User: What chemical problem does a binder face on the regulatory protein ArsR from Fluviicola?

Model: The site is mostly helical and mixes nonpolar side chains with polar and charged ones. A binder has to cover the greasy parts without leaving buried polar groups unpartnered.

User: The target sequence is MGSTKKEQYTRIQLDYAGYTKALGHPARISIVEYLNHYPRGKCREFVRLTKLSRSTISQHLNELINAGVVFERYDDWSNDHYYFLNPRARDLFIEIAQIFCNCQPMT
The starting design, a 70-residue minibinder, is SNEEKLKQLQELADGFKEFKEGFKEYMKQFREKGSKGLSAEEREKEHEEFYELIQKMYDKILEMIAKLKS

A model of the two together, with the target as the first chain:
């Protein structure tokens, strides 16, 4: 039998486990939802959005970055970092819904 | 092997469980902020529909784990 389907399934499971775990906190969900509507965000915007300390937001951003959900880039103009979504993270939720439930995700 | 598949499915189930619980708390916090109006109501409905999708996916993963153990 074809191992190709089994190998594809395994790769999807590995990617999703990291992404879903990283979204296991309301602050991190809030950051991701903000970035879904605004293509770039800064730490101060996430502080304002969540009412959490800058150090707490930095920890959440590190969790999202380490999981590959969010990317960080330096902006020479502002001499500061900005953050944006990994488009693959959004696509993986669509893929898993199609594979497991034969459903389309809402939103 | 079935042992490797089971381990990976259990890791995925753990991730979805954490996501499901985090999203439930997110929905609670969204409602508690007191936002009103049609836009807020539409977003709450979208949140509830998305939560149901997360639950359905989680349940399916648990079903697959159960089949591998049988």
């Amino acid at each position: 039998m074809g191992s190709t389907k089994k190998e594809q399934y395994t790769r999807i499971q590995l990617d999703y486990a990291g992404y879903t775990k990283a979204l296991g906190h309301p602050a991190r969900i809030s950051i991701v939802e903000y970035l879904n509507h605004y293509p770039r965000g800064k730490c101060r915007e996430f502080v304002r959005l969540t009412k959490l300390s800058r150090s707490t937001i930095s920890q959440h951003l590190n969790e999202l970055i380490n999981a590959g959900v969010v990317f960080e880039r330096y902006d020479d103009w502002s001499n500061d970092h900005y953050y944006f979504l990994n488009p693959r993270a959004r696509d993986l939720f669509i893929e898993i819904a199609q594979i497991f439930c034969n459903c389309q995700p809402m939103t | 092997s079935n042992e490797e598949k089971l381990k990976q499915l259990q890791e995925l189930a753990d991730g979805f469980k954490e996501f499901k619980e985090g999203f439930k708390e997110y929905m609670k916090q969204f409602r508690e902020k007191g936002s009103k109006g049609l836009s807020a109501e539409e977003r709450e409905k979208e949140h509830e529909e998305f939560y149901e999708l997360i639950q359905k996916m989680y349940d399916k993963i648990l079903e697959m784990i159960a089949k591998l153990k049988s």
How certain is what we know about this pair?

Model: All structures and binding effects here are computed, not measured. Each mutant is made from the incumbent, the best binder design so far, and compared with it.

User: What does Lys5Val/Lys60Val do? Binder Lys5 has no steady contact, and Lys60 rests on target Phe100.

Model: It is a poorer predicted binder. Val5 grazes target Gln13 and Val60 still meets Phe100. Valine favors helices less than lysine does, which may contribute.

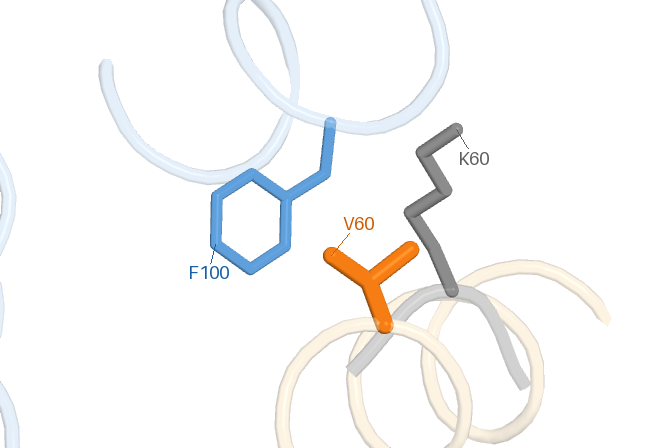
Lys60Val beside target Phe100, with the old side chain gray, the new one orange and target residues blue. Throughout, dashed lines are the polar contacts of just the one model drawn; only those that persist from model to model count as bonds in the text.

User: And Ser1Ile/Gln29Met? Binder Ser1 brushes target Lys6, and Gln29 lies against target Pro26.

Model: The modelled interaction gets weaker. Ile1 finds no lasting partner and Met29 simply keeps Pro26, so the extra nonpolar surface apparently buys nothing.

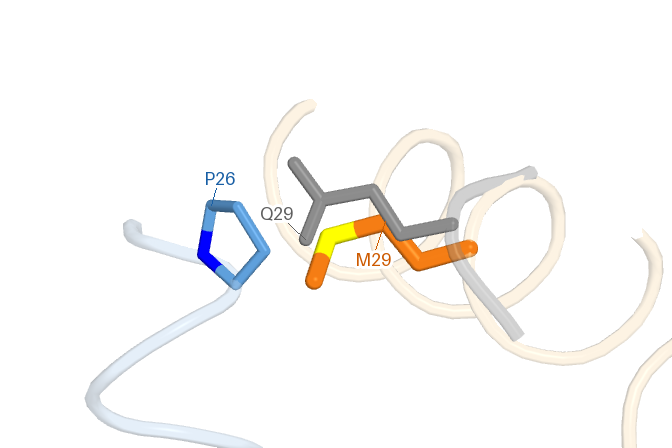
Gln29Met beside target Pro26.

User: Consider Gly15Pro/Gly22Tyr/Leu53Lys/Lys60Phe. Binder Gly15 makes a backbone hydrogen bond to target Thr20, Gly22 skims the stretch around Pro26, Leu53 grazes Cys103, and Lys60 meets Phe100.

Model: It comes out far behind in the prediction, with no reliable binding arrangement. Proline could disrupt the first helix and tyrosine could crowd the target, but the causes cannot be separated.

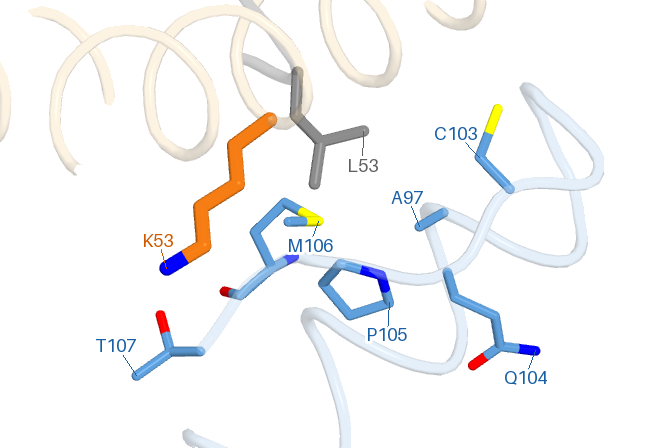
Leu53Lys, overlaid on the earlier pose, near target Ala97, Cys103 and Pro105.

User: What about Leu9Phe? Binder Leu9 only just reaches target Gln13.

Model: This mutant is expected to be a stronger binder and becomes the incumbent. Phe9 packs against Gln13, while binder Phe50 gains target Phe93 and Met57 gains Phe100. The larger ring may help seat both helices.

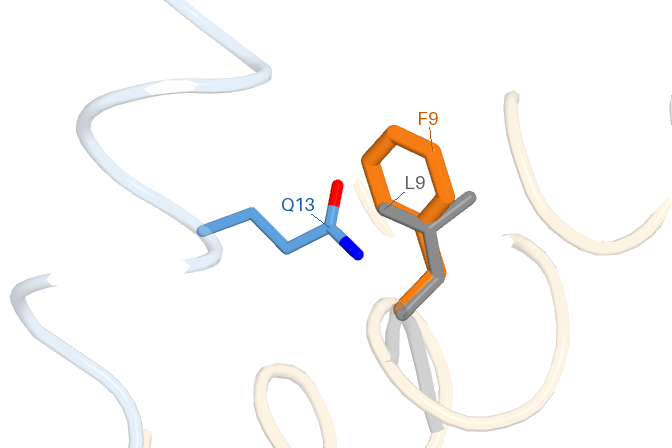
Leu9Phe beside target Gln13, with the old binder overlaid on the new pose.

User: Next door is Gln8Tyr. Binder Gln8 now lightly touches target Gln13 and Leu14.

Model: The modelled interaction gets much weaker. Tyr8 packs against both and hydrogen-bonds to the Gln13 backbone, so the contacts do not explain the loss.

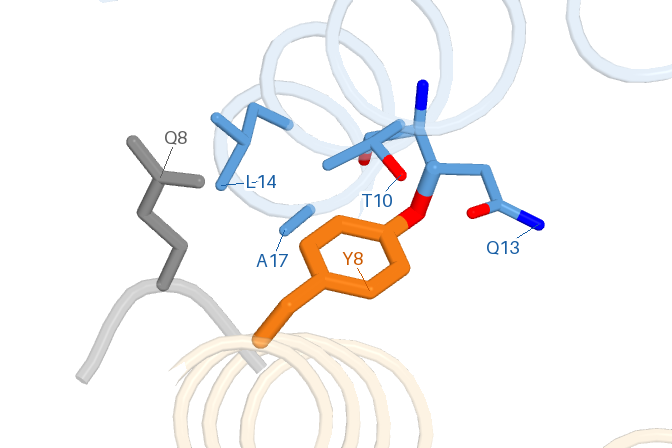
Gln8Tyr among target Thr10, Gln13, Leu14 and Ala17.

User: How does Glu25Phe fare? Binder Glu25 leans on target Pro26.

Model: It is a far poorer predicted binder. Phe25 keeps Pro26, but binder Gln29 loses it, Tyr26 loses its hydrogen bond to target Glu33, and Met57 leaves Phe100. Although binder Phe9 gains Phe100, the ring seems to shift the interface unfavorably.

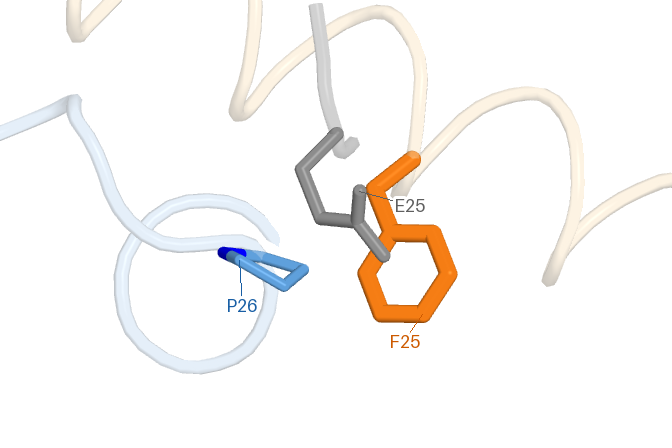
Glu25Phe beside target Pro26.

User: And Gly15Thr/Phe50Met? Binder Gly15 lies near target Ala17, Thr20 and Lys21, and Phe50 sits on Phe93.

Model: It falls far behind in the prediction and has no dependable pose. A branched side chain may not fit where glycine approaches the target helix, though neither mutation is isolated.

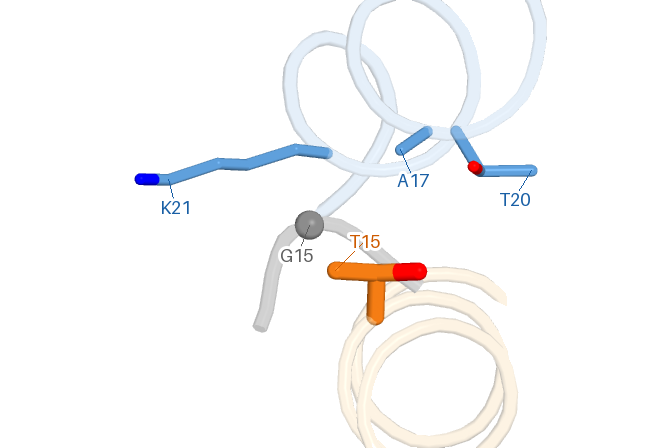
Gly15Thr near target Ala17, Thr20 and Lys21.

User: What happens with Asp14Glu/Phe16Met? Binder Asp14 has no regular partner, and Phe16 contacts target Thr20 and Ile96.

Model: The modelled interaction gets stronger, giving a new incumbent. Glu14 stays free and Met16 keeps only Thr20, while binder Met57 gains target Cys101 and Leu12 loses Ala17. Glutamate's greater liking for helices or methionine's flexibility could be responsible.

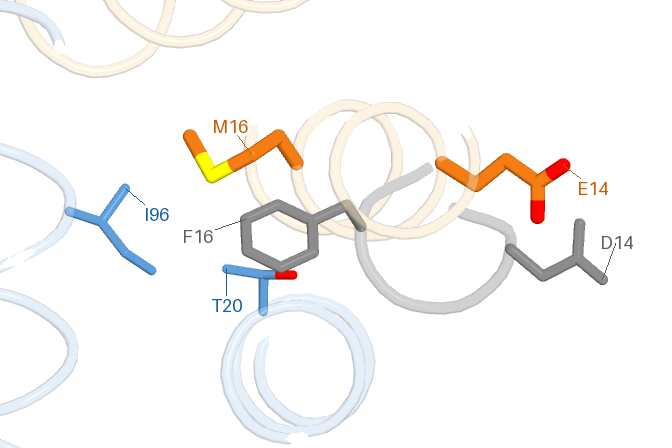
Phe16Met and Asp14Glu, with target Thr20 and Ile96.

User: Take Gln8Tyr/Tyr26Phe/Phe50Met/Met57Ile. Binder Gln8 grazes target Thr10 and Gln13, and Tyr26 covers Pro26, Ile29 and Ser30. Phe50 meets Phe93 and Pro105, and Met57 meets Phe93, Ile96, Ala97 and Cys101.

Model: It comes out ahead in the prediction and takes over as incumbent. On the target, Tyr8 packs against Gln13, Phe26 adds Glu33, Met50 keeps Phe93, and Ile57 trades Phe93 for Phe100. Binder Arg43 and Glu46 reach target His37, and binder Lys33 hydrogen-bonds to the Leu49 backbone, though some packing elsewhere is lost. The nonpolar surfaces may fit better, but no single mutation earns the credit. Gln8Tyr hurt on its own earlier, so it is either offset here or dependent on context.

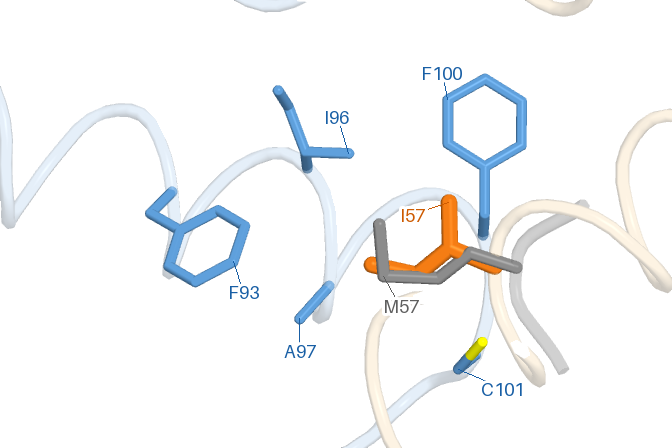
Met57Ile among target Phe93, Ile96, Ala97, Phe100 and Cys101.

User: What of Glu11Asp/Gln55Lys? Binder Glu11 skims target Ala17 and Lys21, while Gln55 holds no steady contact.

Model: The modelled interaction is about the same, and the incumbent stays. Asp11 brushes Ala17 and Lys55 remains free, suggesting that both positions are peripheral.

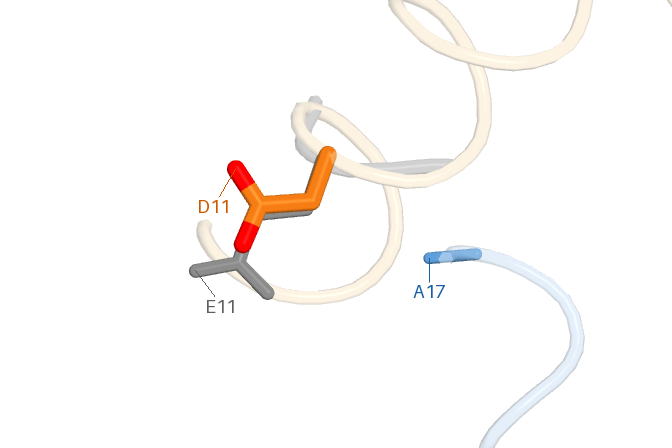
Glu11Asp near target Ala17.

User: And Gly15Leu/Glu25Lys? Binder Gly15 is close to target Thr20 and Lys21, and Glu25 rests on Pro26.

Model: It is expected to be a much weaker binder, with no trustworthy pose. Crowding at position 15 is again plausible, but the charge reversal could also matter.

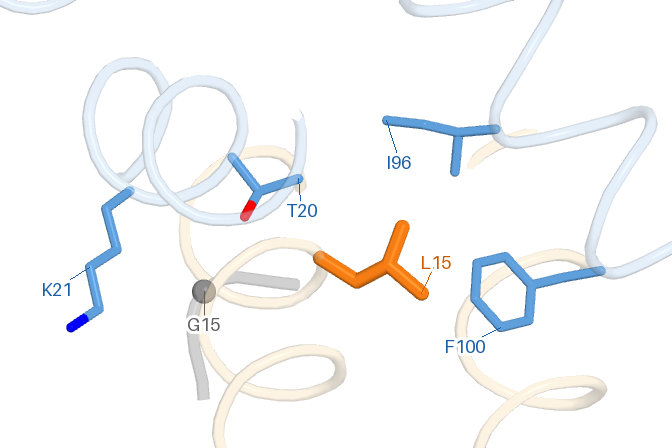
Gly15Leu, overlaid on the earlier pose, near target Thr20, Lys21, Ile96 and Phe100.

User: What does Phe9Arg/Arg43Ala do? Binder Phe9 now sits on target Phe100, and Arg43 forms a salt bridge with Glu33 and leans on His37.

Model: It is a much poorer predicted binder, and its placement is uncertain. Putting a charge against an aromatic patch and removing a salt bridge could each be costly.

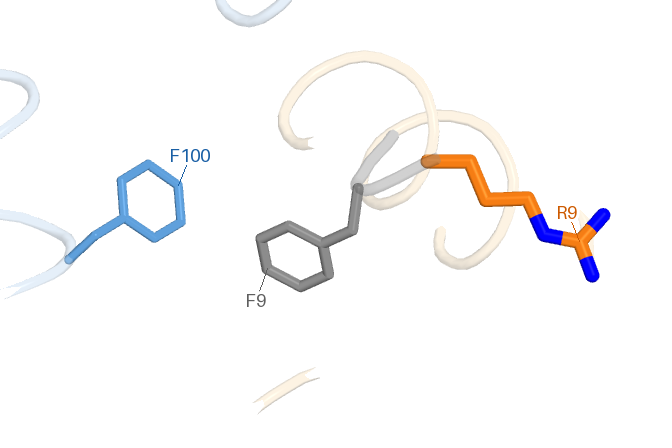
Phe9Arg, overlaid on the earlier pose, beside target Phe100.

User: How about Lys7Ile/Tyr8Ala/Arg43Thr/Lys56Gln? Binder Lys7 is free, Tyr8 contacts target Gln13, Arg43 engages Glu33 and His37, and Lys56 grazes Cys101.

Model: It comes out behind in the prediction. Ala8 settles against target Thr10 and Leu14, while Ile7, Thr43 and Gln56 have no steady partners. Binder Glu46 also loses its hydrogen bond to His37, so the dismantled polar cluster is a likely contributor.

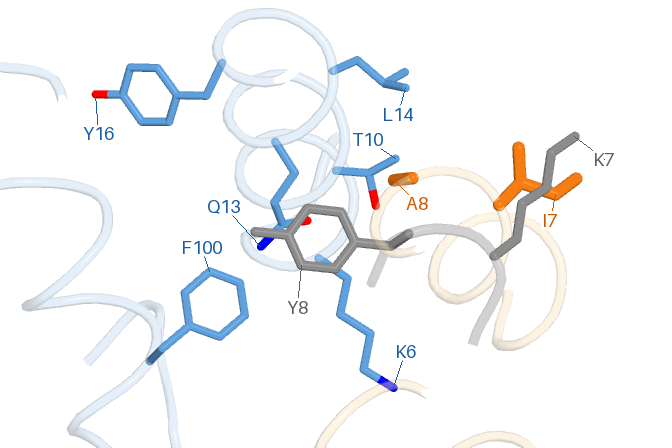
Tyr8Ala and Lys7Ile near target Thr10, Gln13 and Leu14.

User: And Phe9Leu, where the binder's ring rests on target Phe100?

Model: It is roughly level in the prediction, so Phe9 stays. Leu9 also reaches Phe100, which suggests that either nonpolar side chain serves in this background, despite phenylalanine's earlier advantage.

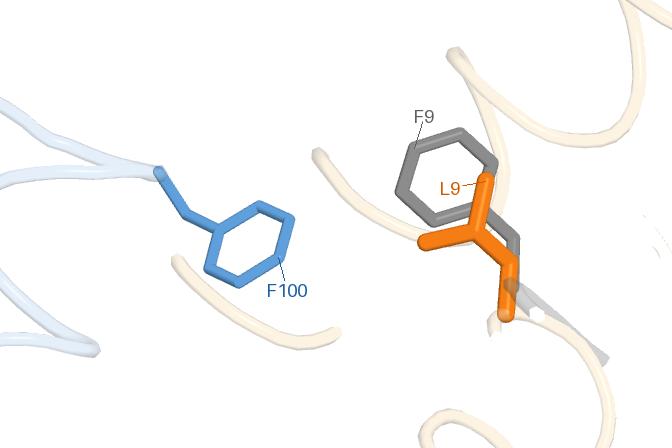
Phe9Leu beside target Phe100.

User: Consider Lys7Arg/Met16Ser/Gln29Glu/Glu46Leu. Binder Lys7 is free, Met16 contacts target Thr20, Gln29 skims Pro26 and Ser30, and Glu46 hydrogen-bonds to His37.

Model: The modelled interaction gets far weaker, and no convincing pose emerges. Serine may be too small to cover Thr20, and leucine cannot supply the side-chain hydrogen bond, but the blame cannot be divided.

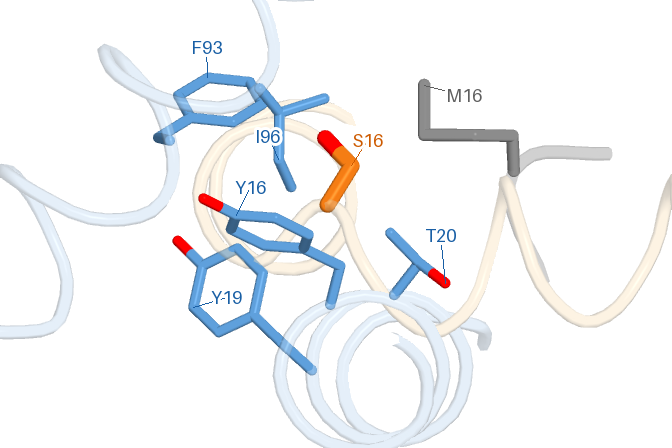
Met16Ser, overlaid on the earlier pose, near target Tyr16, Thr20, Phe93 and Ile96.

User: What about Glu4Arg/Glu25Lys/Phe26Tyr/Leu53Gln? Binder Glu4 is free, Glu25 meets target Pro26, Phe26 spans Pro26, Ile29, Ser30 and Glu33, and Leu53 contacts Ala97 and Cys103.

Model: It is expected to be a weaker binder. Arg4 stays free, Lys25 keeps Pro26, and Tyr26 hydrogen-bonds to Glu33, but Gln53 only grazes Ala97 and Cys101. Binder Arg43 and Glu46 lose target His37, and His47 loses its packing on Glu33. These losses may outweigh the new bond.

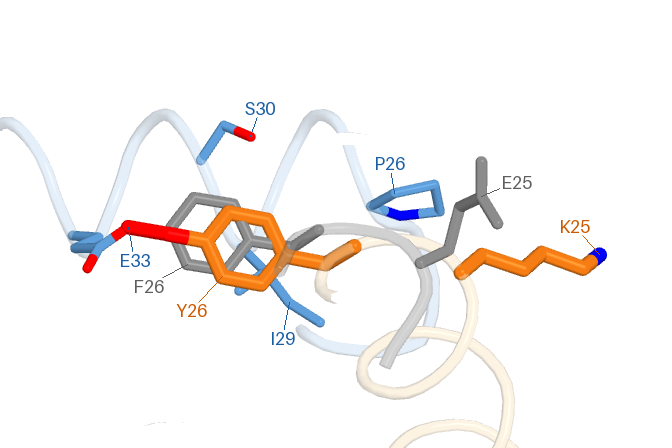
Phe26Tyr and Glu25Lys near target Pro26, Ile29, Ser30 and Glu33.

User: Where does that leave the design?

Model: The best overall carries Gln8Tyr/Leu9Phe/Asp14Glu/Phe16Met/Tyr26Phe/Phe50Met/Met57Ile. It is a far better predicted binder than the start, with a confidently modelled interface.

Its sequence is SNEEKLKYFQELAEGMKEFKEGFKEFMKQFREKGSKGLSAEEREKEHEEMYELIQKIYDKILEMIAKLKS

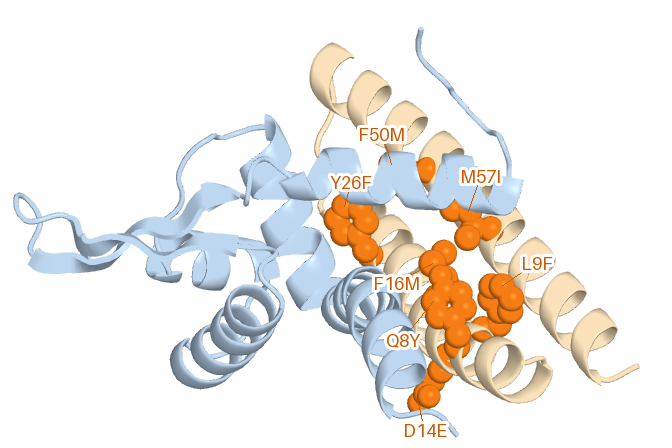
The final complex, with the target pale blue, the binder pale orange and side chains that differ from the start as orange spheres.

User: So what does this target want from a binder?

Model: The predictions favor broad nonpolar coverage. Binder Phe9, Leu12, Ile57, Ile61, Met64 and Lys60 surround target Phe100, with leucine also serving at position 9. Binder Phe19, Met50 and Ile54 cover target Phe93, and Leu53 covers Ala97 and Cys103. Binder Met16 meets target Thr20, while Phe19, Phe23 and Phe26 gather on target Ile29.

Beside that surface, they favor polar partners: binder Arg43 and His47 for target Glu33, and Glu46 for target His37.

They also favor keeping the binder's Gly15 and Glu25. Avoid phenylalanine at position 25 and, more tentatively because these changes came with others, any side chain at 15, a charge at 9, a polar residue at 53 or a short one at 43.